Substitutions in a nanobody directed against an IrrE N-terminal-like domain

The target was an IrrE N-terminal-like domain-containing protein from Pseudomonadaceae, and the sequence used may represent one domain of it. The binding site consisted of an exposed beta strand and the helices and loops around it.

Target sequence: MIVSTQKAVEFAKQALQLAWDGNLPVKPEVIAQALVVFKKDDATGAVENVPIRVRRQNSFSLGTASGQASLENTSEGWAYFCDYNGDEISYRNRFTVAHELGHVLLRHVHEGKNRLRDSTFGNSDPVERAANTFAAELIMPEQKVREMFIGSPTVQQLAEAFGVSNAAMSYRLQNLGLVR

The binder was a nanobody of 125 residues, with this starting sequence: DVQLVESGGGLVQPGGSLRLSCAASGFTSSIKAMGWFRQAPGKEREFIGAISLSSGSTYYADSEQGRFTISRDNSKNTLYLQMNSLRPEDTAVYYCAKLGYDEDGKTFVYGKDYWGQGTLVTVSS

Folding the sequences together gives this model.
Amino acid sequence: MIVSTQKAVEFAKQALQLAWDGNLPVKPEVIAQALVVFKKDDATGAVENVPIRVRRQNSFSLGTASGQASLENTSEGWAYFCDYNGDEISYRNRFTVAHELGHVLLRHVHEGKNRLRDSTFGNSDPVERAANTFAAELIMPEQKVREMFIGSPTVQQLAEAFGVSNAAMSYRLQNLGLVR
Amino acid sequence: DVQLVESGGGLVQPGGSLRLSCAASGFTSSIKAMGWFRQAPGKEREFIGAISLSSGSTYYADSEQGRFTISRDNSKNTLYLQMNSLRPEDTAVYYCAKLGYDEDGKTFVYGKDYWGQGTLVTVSS
């Protein structure tokens, strides 16, 4: 279980290296579904290939949560699920999928556990902070943001290119030290 | 970018041995692990084993039962799969792939779309 924000960034960069086509906006559902998690069973030494699925849910299923991550045994075997609320707007859905993928890859999800997001993108919980850090790096990759920032774009131009809100892009630029 | 090229496949009799190679070009420190996979005719691709490039630790699928060994030659940027006691059910196209690294040595991640041509191994009398 990884709660280091430095490790969260590293894992997001690896996910991009493994599954991203290099085009903006980043489509986290495409990345998630192109990845396979495999793990060794301690008792048997056997290795399972566990696919990652993205699943549209609604407010009835999720209540107040924006999304969840889970490990479920299906008729086709085990799978991770990154659930998002289809009743929310598209750039929020995209961030939610990236956030839940973060929970999967950072090892926050275990058999018989669902990872519910009880609130917005708050950072008081180290686990949620790591997943948010993963999502920000996945959707707004540092190298690509710096590359495009050279042209002195407006925040709106960057936000449109990355498919995020102006607020999210502004926060990203501050976190990368590109603005105050 | 890392490009991976598999070689060393061929026809071998049951009980025989083969050593497969995976030559990496453009290899950088960003690659944390590598693995071997295979796909038999009409079957899904299956994981064989992996090696962490930082620790040298190896991990094998249970189906191999100690017959296969993964090793690495850092001076040649080459990954090896030594296969012993080969059986007809080992007939497959063998692939190497880059892997995402994890902290516990038990969980790895790969992308479904990062496959080369592979190298064919045929085990037949």
């Amino acid at each position: 279980m990884i709660v280091s924000t430095q490790k969260a960034v590293e894992f997001a960069k690896q996910a991009l290296q493994l599954a991203w086509d290099g085009n903006l906006p980043v489509k986290p559902e495409v990345i998630a579904q192109a990845l396979v998690v495999f793990k060794k069973d301690d008792a048997t030494g056997a290795v399972e290939n566990v696919p990652i699925r993205v699943r549209r849910q609604n407010s009835f299923s999720l209540g107040t949560a924006s999304g969840q991550a889970s490990l479920e045994n299906t008729s086709e075997g085990w799978a991770y699920f990154c659930d998002y609320n289809g009743d929310e707007i598209s750039y929020r859905n995209r961030f939610t999928v990236a956030h839940e993928l973060g929970h999967v890859l950072l090892r926050h999800v275990h058999e018989g556990k669902n990872r519910l997001r009880d609130s917005t993108f708050g950072n008081s919980d180290p686990v949620e902070r790591a997943a948010n850090t993963f999502a920000a790096e996945l959707i707004m990759p540092e190298q690509k943001v710096r590359e495009m920032f050279i042209g002195s774009p407006t925040v709106q131009q960057l936000a449109e290119a990355f498919g995020v809100s102006n607020a999210a892009m502004s926060y990203r630029l501050q976190n990368l030290g590109l603005v105050r | 970018d890392v490009q991976l090229v598999e070689s060393g496949g061929g026809l071998v009799q049951p009980g025989g041995s083969l050593r497969l190679s995976c030559a990496a070009s453009g290899f950088t420190s960003s690659i944390k692990a590598m693995g071997w996979f295979r796909q038999a005719p009409g079957k899904e691709r299956e994981f064989i084993g992996a090696i962490s490039l930082s620790s040298g630790s190896t991990y094998y699928a249970d189906s191999e039962q100690g017959r296969f060994t993964i090793s690495r030659d850092n001076s040649k940027n080459t990954l090896y799969l030594q296969m012993n006691s080969l059986r007809p059910e080992d007939t497959a196209v063998y692939y190497c792939a880059k892997l995402g690294y994890d902290e516990d040595g038990k969980t790895f991640v790969y992308g479904k779309d990062y496959w080369g041509q592979g190298t064919l191994v045929t085990v037949s009398s």

Residues are numbered sequentially along each chain, not by an antibody scheme. All structures and effects on binding were computed predictions, not measurements.

In the starting model, the binder's third complementarity-determining region (CDR3) ran along the target strand, pairing backbone to backbone with target V36, F38 and K40. CDR1 met a neighboring helix, and framework residues also touched the target. Each variant was made from, and compared with, the best design up to that point, called the parent.

The first variant carried G to S at position 105 and G to V at position 111, both in CDR3, and was predicted to perform better against the target than the parent. Binder G105 had made no steady contact, and the serine only grazed target K39 and R107. At 111, a glancing contact became packing against target L18. Covering this leucine may have helped, as may stiffening the loop by removing glycines, although other contacts also shifted. The variant became the parent.

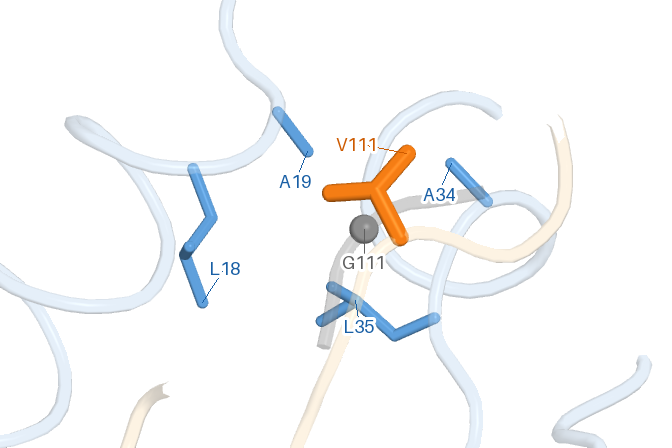
G to V at position 111, with the old residue in gray, the new in orange, and target L18, A19, A34 and L35 in blue. Throughout, dashed lines are the polar contacts of just the one model drawn; the text counts only contacts that most of the models share.

With D to K at position 102 and Y to S at position 110, the binder's modelled hold on the target loosened greatly. Binder D102 had rested against target I2 and F11, whereas lysine found no stable partner. Serine kept the backbone hydrogen bond to target V36 but lost the tyrosine's packing against V36 and F38 and its hydrogen bond to N49. Either CDR3 loss could have been costly.

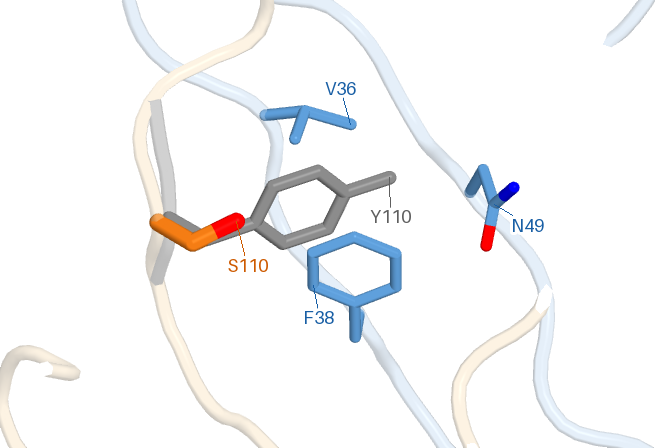
Y to S at position 110, beside target V36, F38 and N49.

Between the parent and a variant with F to W at position 108 and K to I at position 112, the better predicted binder was the parent, by far. Binder F108 had lain against target F38, while binder K112 had hydrogen-bonded to the backbone of target Q33 and A34. The variant could not be placed reliably on the target, so its contacts offered no explanation.

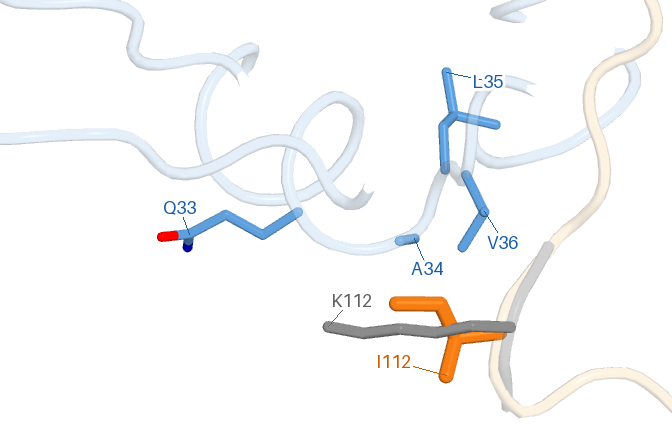
K to I at position 112, beside target Q33, A34, L35 and V36.

For F to I at position 108 and Y to I at position 110, computed affinity fell far below the parent's. Binder I108 lost steady contact, I110 only brushed target L35 and V36, and both positions lost their backbone hydrogen bonds. Hydrophobicity alone seemed insufficient, perhaps because the flat rings had helped seat CDR3 along the strand.

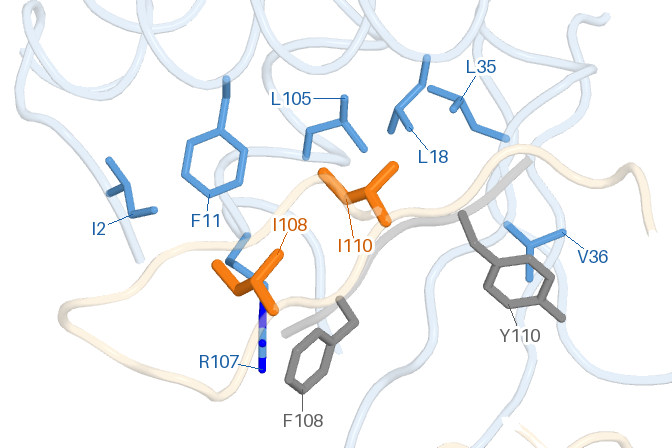
F to I at position 108 and Y to I at position 110, with target residues including F11, L35 and V36.

Changing I to V at position 31 and Y to A at position 110 was predicted to make the binder less potent than the parent. In CDR1, the shorter valine largely withdrew from target Q17. Alanine preserved the backbone pairing and a contact with target F38, but lacked the reach to pack on V36 or any polar group to bond with N49.

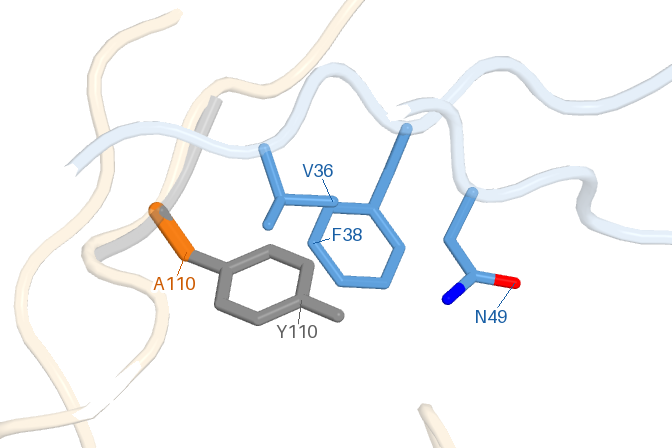
Y to A at position 110, beside target V36, F38 and N49.

Against the parent, S to R at position 30 with Y to H at position 110 lost heavily on predicted binding. Binder S30 had packed against target Q17, while arginine merely skimmed Q14, Q17 and Q143. Histidine still met target F38 but gave up the V36 packing and the N49 bond, suggesting that a smaller ring was a poor substitute for tyrosine.

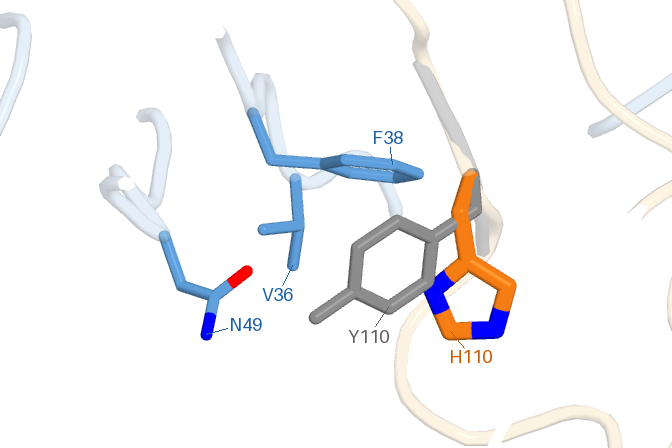
Y to H at position 110, beside target V36, F38 and N49.

A variant with K to T at position 32 and G to Q at position 100 performed worse than the parent in the predictions. Threonine lost most of the lysine's contact with target Q14. The glutamine, in CDR3, gained packing on target F11 and Q14 and a hydrogen bond to Q14, but binder Y101, D102 and V109 each lost a contact. Filling the space beside the glycine may have displaced its neighbors.

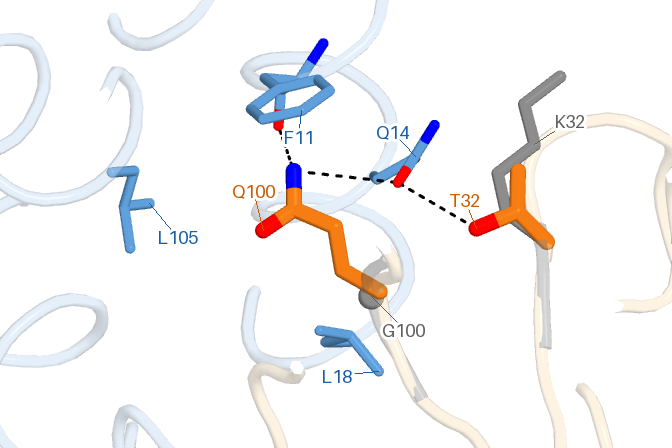
K to T at position 32 and G to Q at position 100, near target F11, Q14, L18 and L105.

With S to R at position 30 and D to L at position 104, the predicted grip on the target weakened. This time arginine packed on target Q17, as serine had. Leucine removed the salt bridge from binder D104 to target K7 and made no lasting contact, possibly leaving a hydrophobic side chain exposed on CDR3.

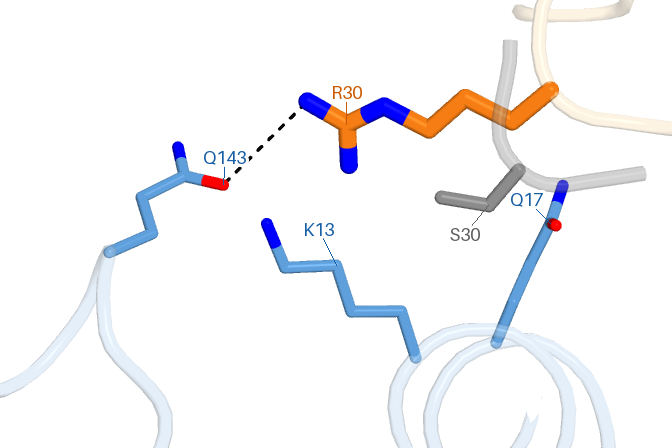
S to R at position 30, beside target K13, Q17 and Q143.

When K to T at position 32 was combined with Y to A at position 110, the parent was again the better predicted binder. Threonine scarcely reached target Q14, and alanine forfeited the V36 packing and N49 bond. Binder F47, in the framework, and F108 also stopped packing on target F38, hinting that the rings in this cluster supported one another.

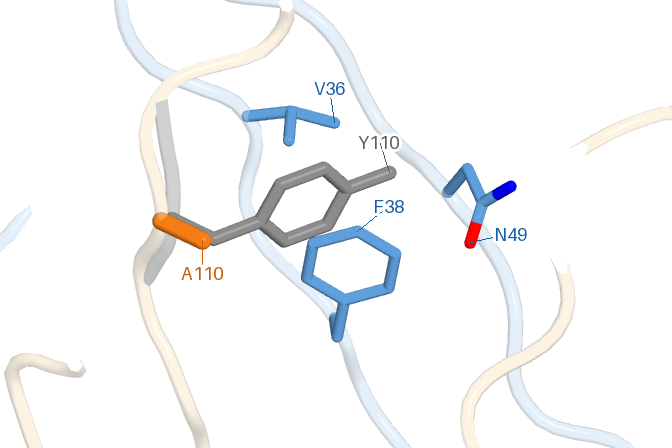
Y to A at position 110, with target V36, F38 and N49.

For Y to K at position 101 and Y to F at position 110, predicted affinity was greatly diminished. Lysine kept the backbone hydrogen bond to target Q14. Phenylalanine kept the packing on target V36 and F38 but, having no hydroxyl, lost the bond to N49. This suggested a role for the hydroxyl, although the new charge at 101 could also have done harm.

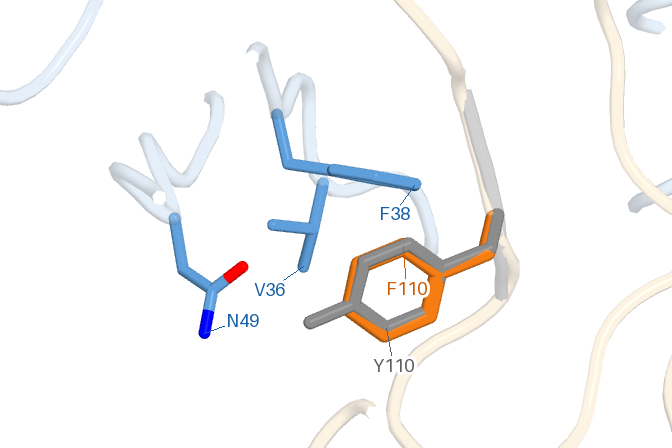
Y to F at position 110, beside target V36, F38 and N49.

Substituting D to Q at position 104 and K to Y at position 112 rendered the modelled binder far less potent than the parent. The original residues had formed a salt bridge with target K7 and hydrogen bonds with Q33 and A34, respectively. No dependable model of the new complex emerged, leaving the cause unresolved.

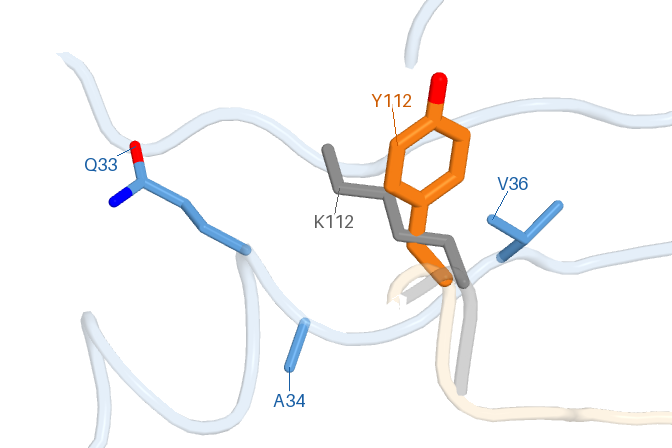
K to Y at position 112, beside target Q33, A34 and V36.

The pairing of I to V at position 31 and K to T at position 112 lost to the parent by a wide margin in computed binding. Valine maintained the packing on target Q17. Threonine still contacted target A34 and V36, but bonded to the backbone of A34 in place of Q33, and binder Y110 lost its bond to target N49. Lysine's length and charge probably suited this helix end, where backbone carbonyls tend to be exposed.

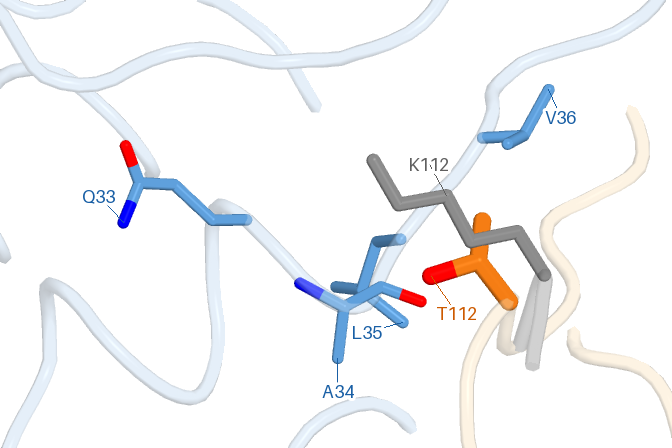
K to T at position 112, beside target Q33, A34, L35 and V36.

A variant with D to N at position 104 and V to A at position 109 was predicted to outperform the parent. Asparagine gave up the salt bridge to target K7, and alanine made only light contacts where valine had packed on target F11, L35 and L105. These losses did not explain the gain. The loop may have settled differently, since binder K98 now bonded to the backbone of target L18, and binder T107 and F108 gained packing on target F38 and F11, respectively. Both substitutions were carried forward.

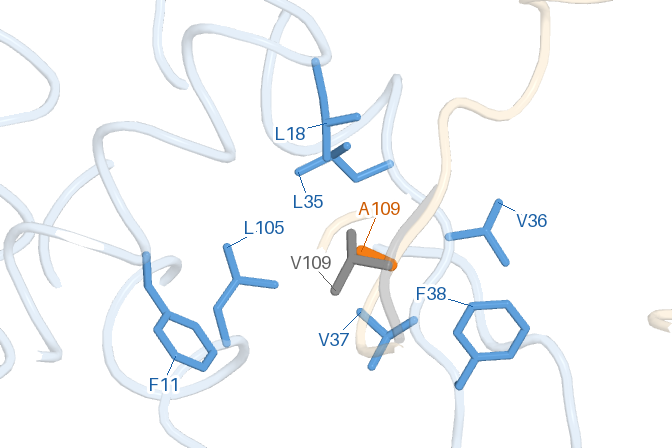
V to A at position 109, among target residues including F11, L18, L35 and L105.

With A to V at position 109 and V to N at position 111, the predicted hold on the target tightened. The restored valine packed against target L18, L35 and L105, a good chemical match. Asparagine exchanged packing on L18 for a hydrogen bond to its backbone. Either could have contributed, but alanine at 109 was evidently dispensable. This variant became the parent.

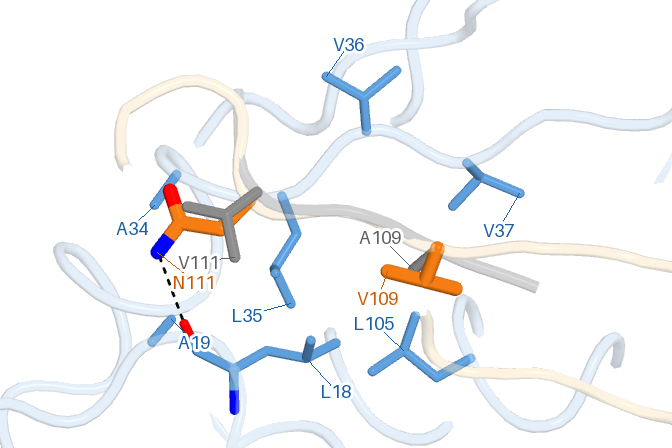
A to V at position 109 and V to N at position 111, with target residues including L18, L35 and L105.

Of the new parent and a variant with V to T at position 109 and K to T at position 112, the parent was predicted to bind much better. Binder T109 kept contact with target L18 and L35 but lost L105, and brought a hydroxyl into a hydrophobic patch. T112 again lacked the bond to target Q33, so position 109 could not be blamed alone.

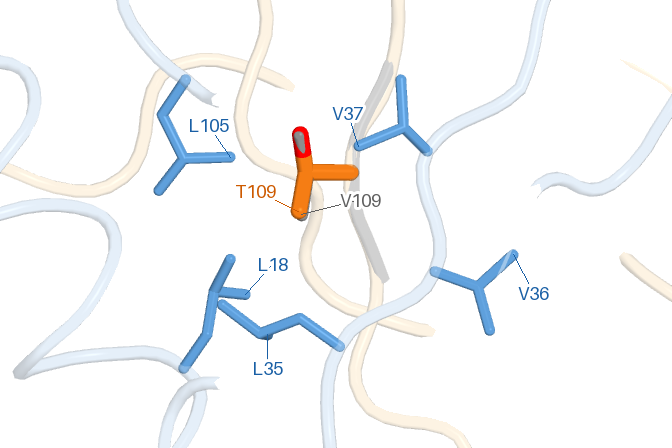
V to T at position 109, beside target L18, L35, V36, V37 and L105.

For Y to L at position 101 and S to M at position 105, computed affinity declined from the parent's. Leucine retained the backbone bond to target Q14, while methionine lost the serine's faint contacts with target K39 and R107. Packing on target F11, Q14 and L18 by other binder residues was lost as new contacts appeared, and no single cause stood out.

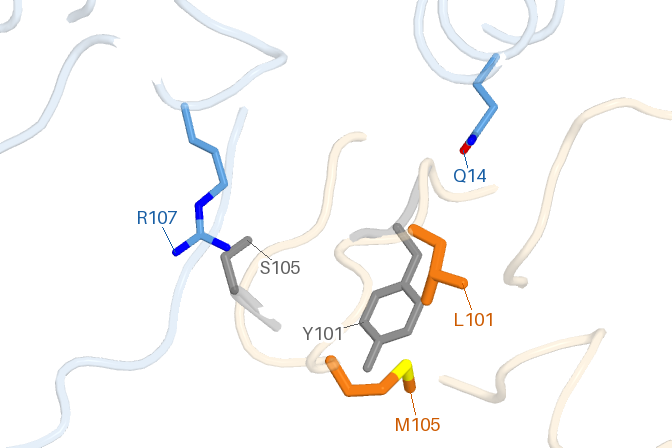
Y to L at position 101 and S to M at position 105, near target Q14 and R107.

Changing L to R at position 99 and F to A at position 108 was predicted to leave the binder much less potent. Both original CDR3 side chains had packed against target F38. The variant had no trustworthy binding position, but adding a charge and removing a ring would plausibly disrupt that hydrophobic cluster.

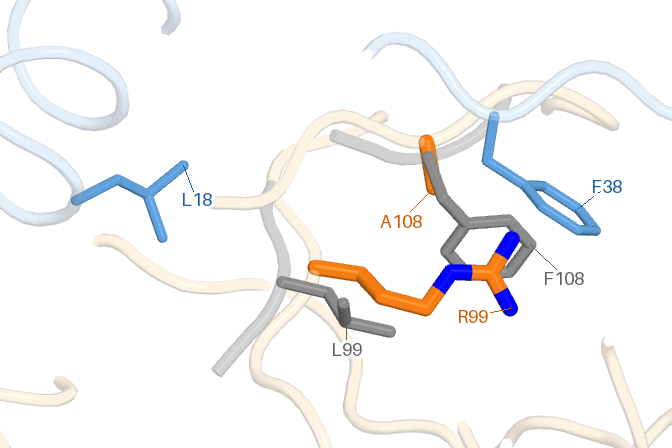
L to R at position 99 and F to A at position 108, near target L18 and F38.

Against the parent, I to T at position 31 with F to D at position 108 lost badly on predicted binding. The contacts gave little explanation, since threonine grazed target Q17 as isoleucine had, and aspartate kept the backbone bond and contact with target F38. A carboxylate was presumably a poorer partner for that ring than phenylalanine.

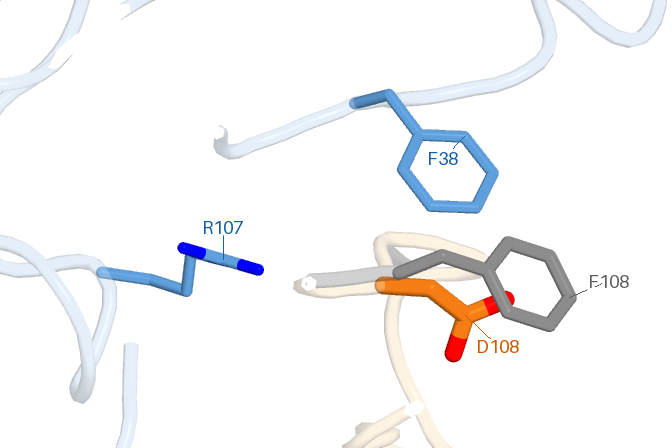
F to D at position 108, beside target F38 and R107.

The best design overall differed from the start by D to N at position 104, G to S at position 105 and G to N at position 111. It was predicted to bind far better than the starting nanobody, and its interface was modelled with confidence.

Final sequence: DVQLVESGGGLVQPGGSLRLSCAASGFTSSIKAMGWFRQAPGKEREFIGAISLSSGSTYYADSEQGRFTISRDNSKNTLYLQMNSLRPEDTAVYYCAKLGYDENSKTFVYNKDYWGQGTLVTVSS

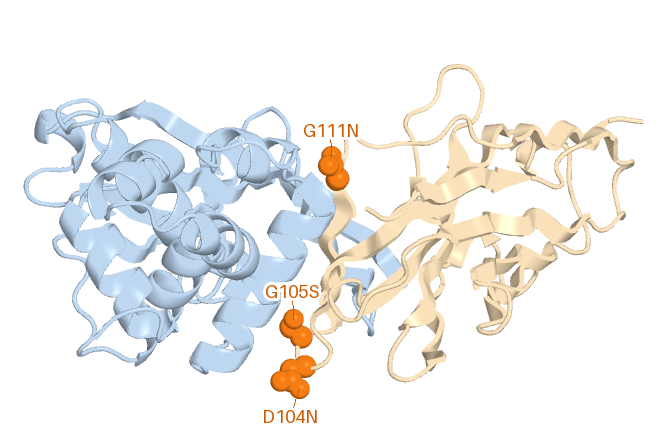
The final complex, with the target pale blue, the binder pale orange, and side chains differing from the start as orange spheres.

For this target, the predictions favored a CDR3 that paired with the exposed strand and presented phenylalanine at 108 to target F38, tyrosine at 110 to target V36, F38 and N49, and lysine at 112 to the target backbone at Q33 and A34. Binder L99, F37 and F47 completed the hydrophobic cluster around target F38. The best combination also placed valine at 109 against the target's leucine patch, though alanine was tolerated, and asparagine at 111 against the backbone of target L18. Small, neutral polar residues served at 104 and 105, with no need for a salt bridge from 104.

Because substitutions came in pairs, these individual preferences remained inferences. The predictions argued less firmly against enlarging binder G100, shortening K32 or replacing Y101. They argued most consistently against replacing binder F108, Y110 or K112, even with similar side chains that preserved the backbone pairing.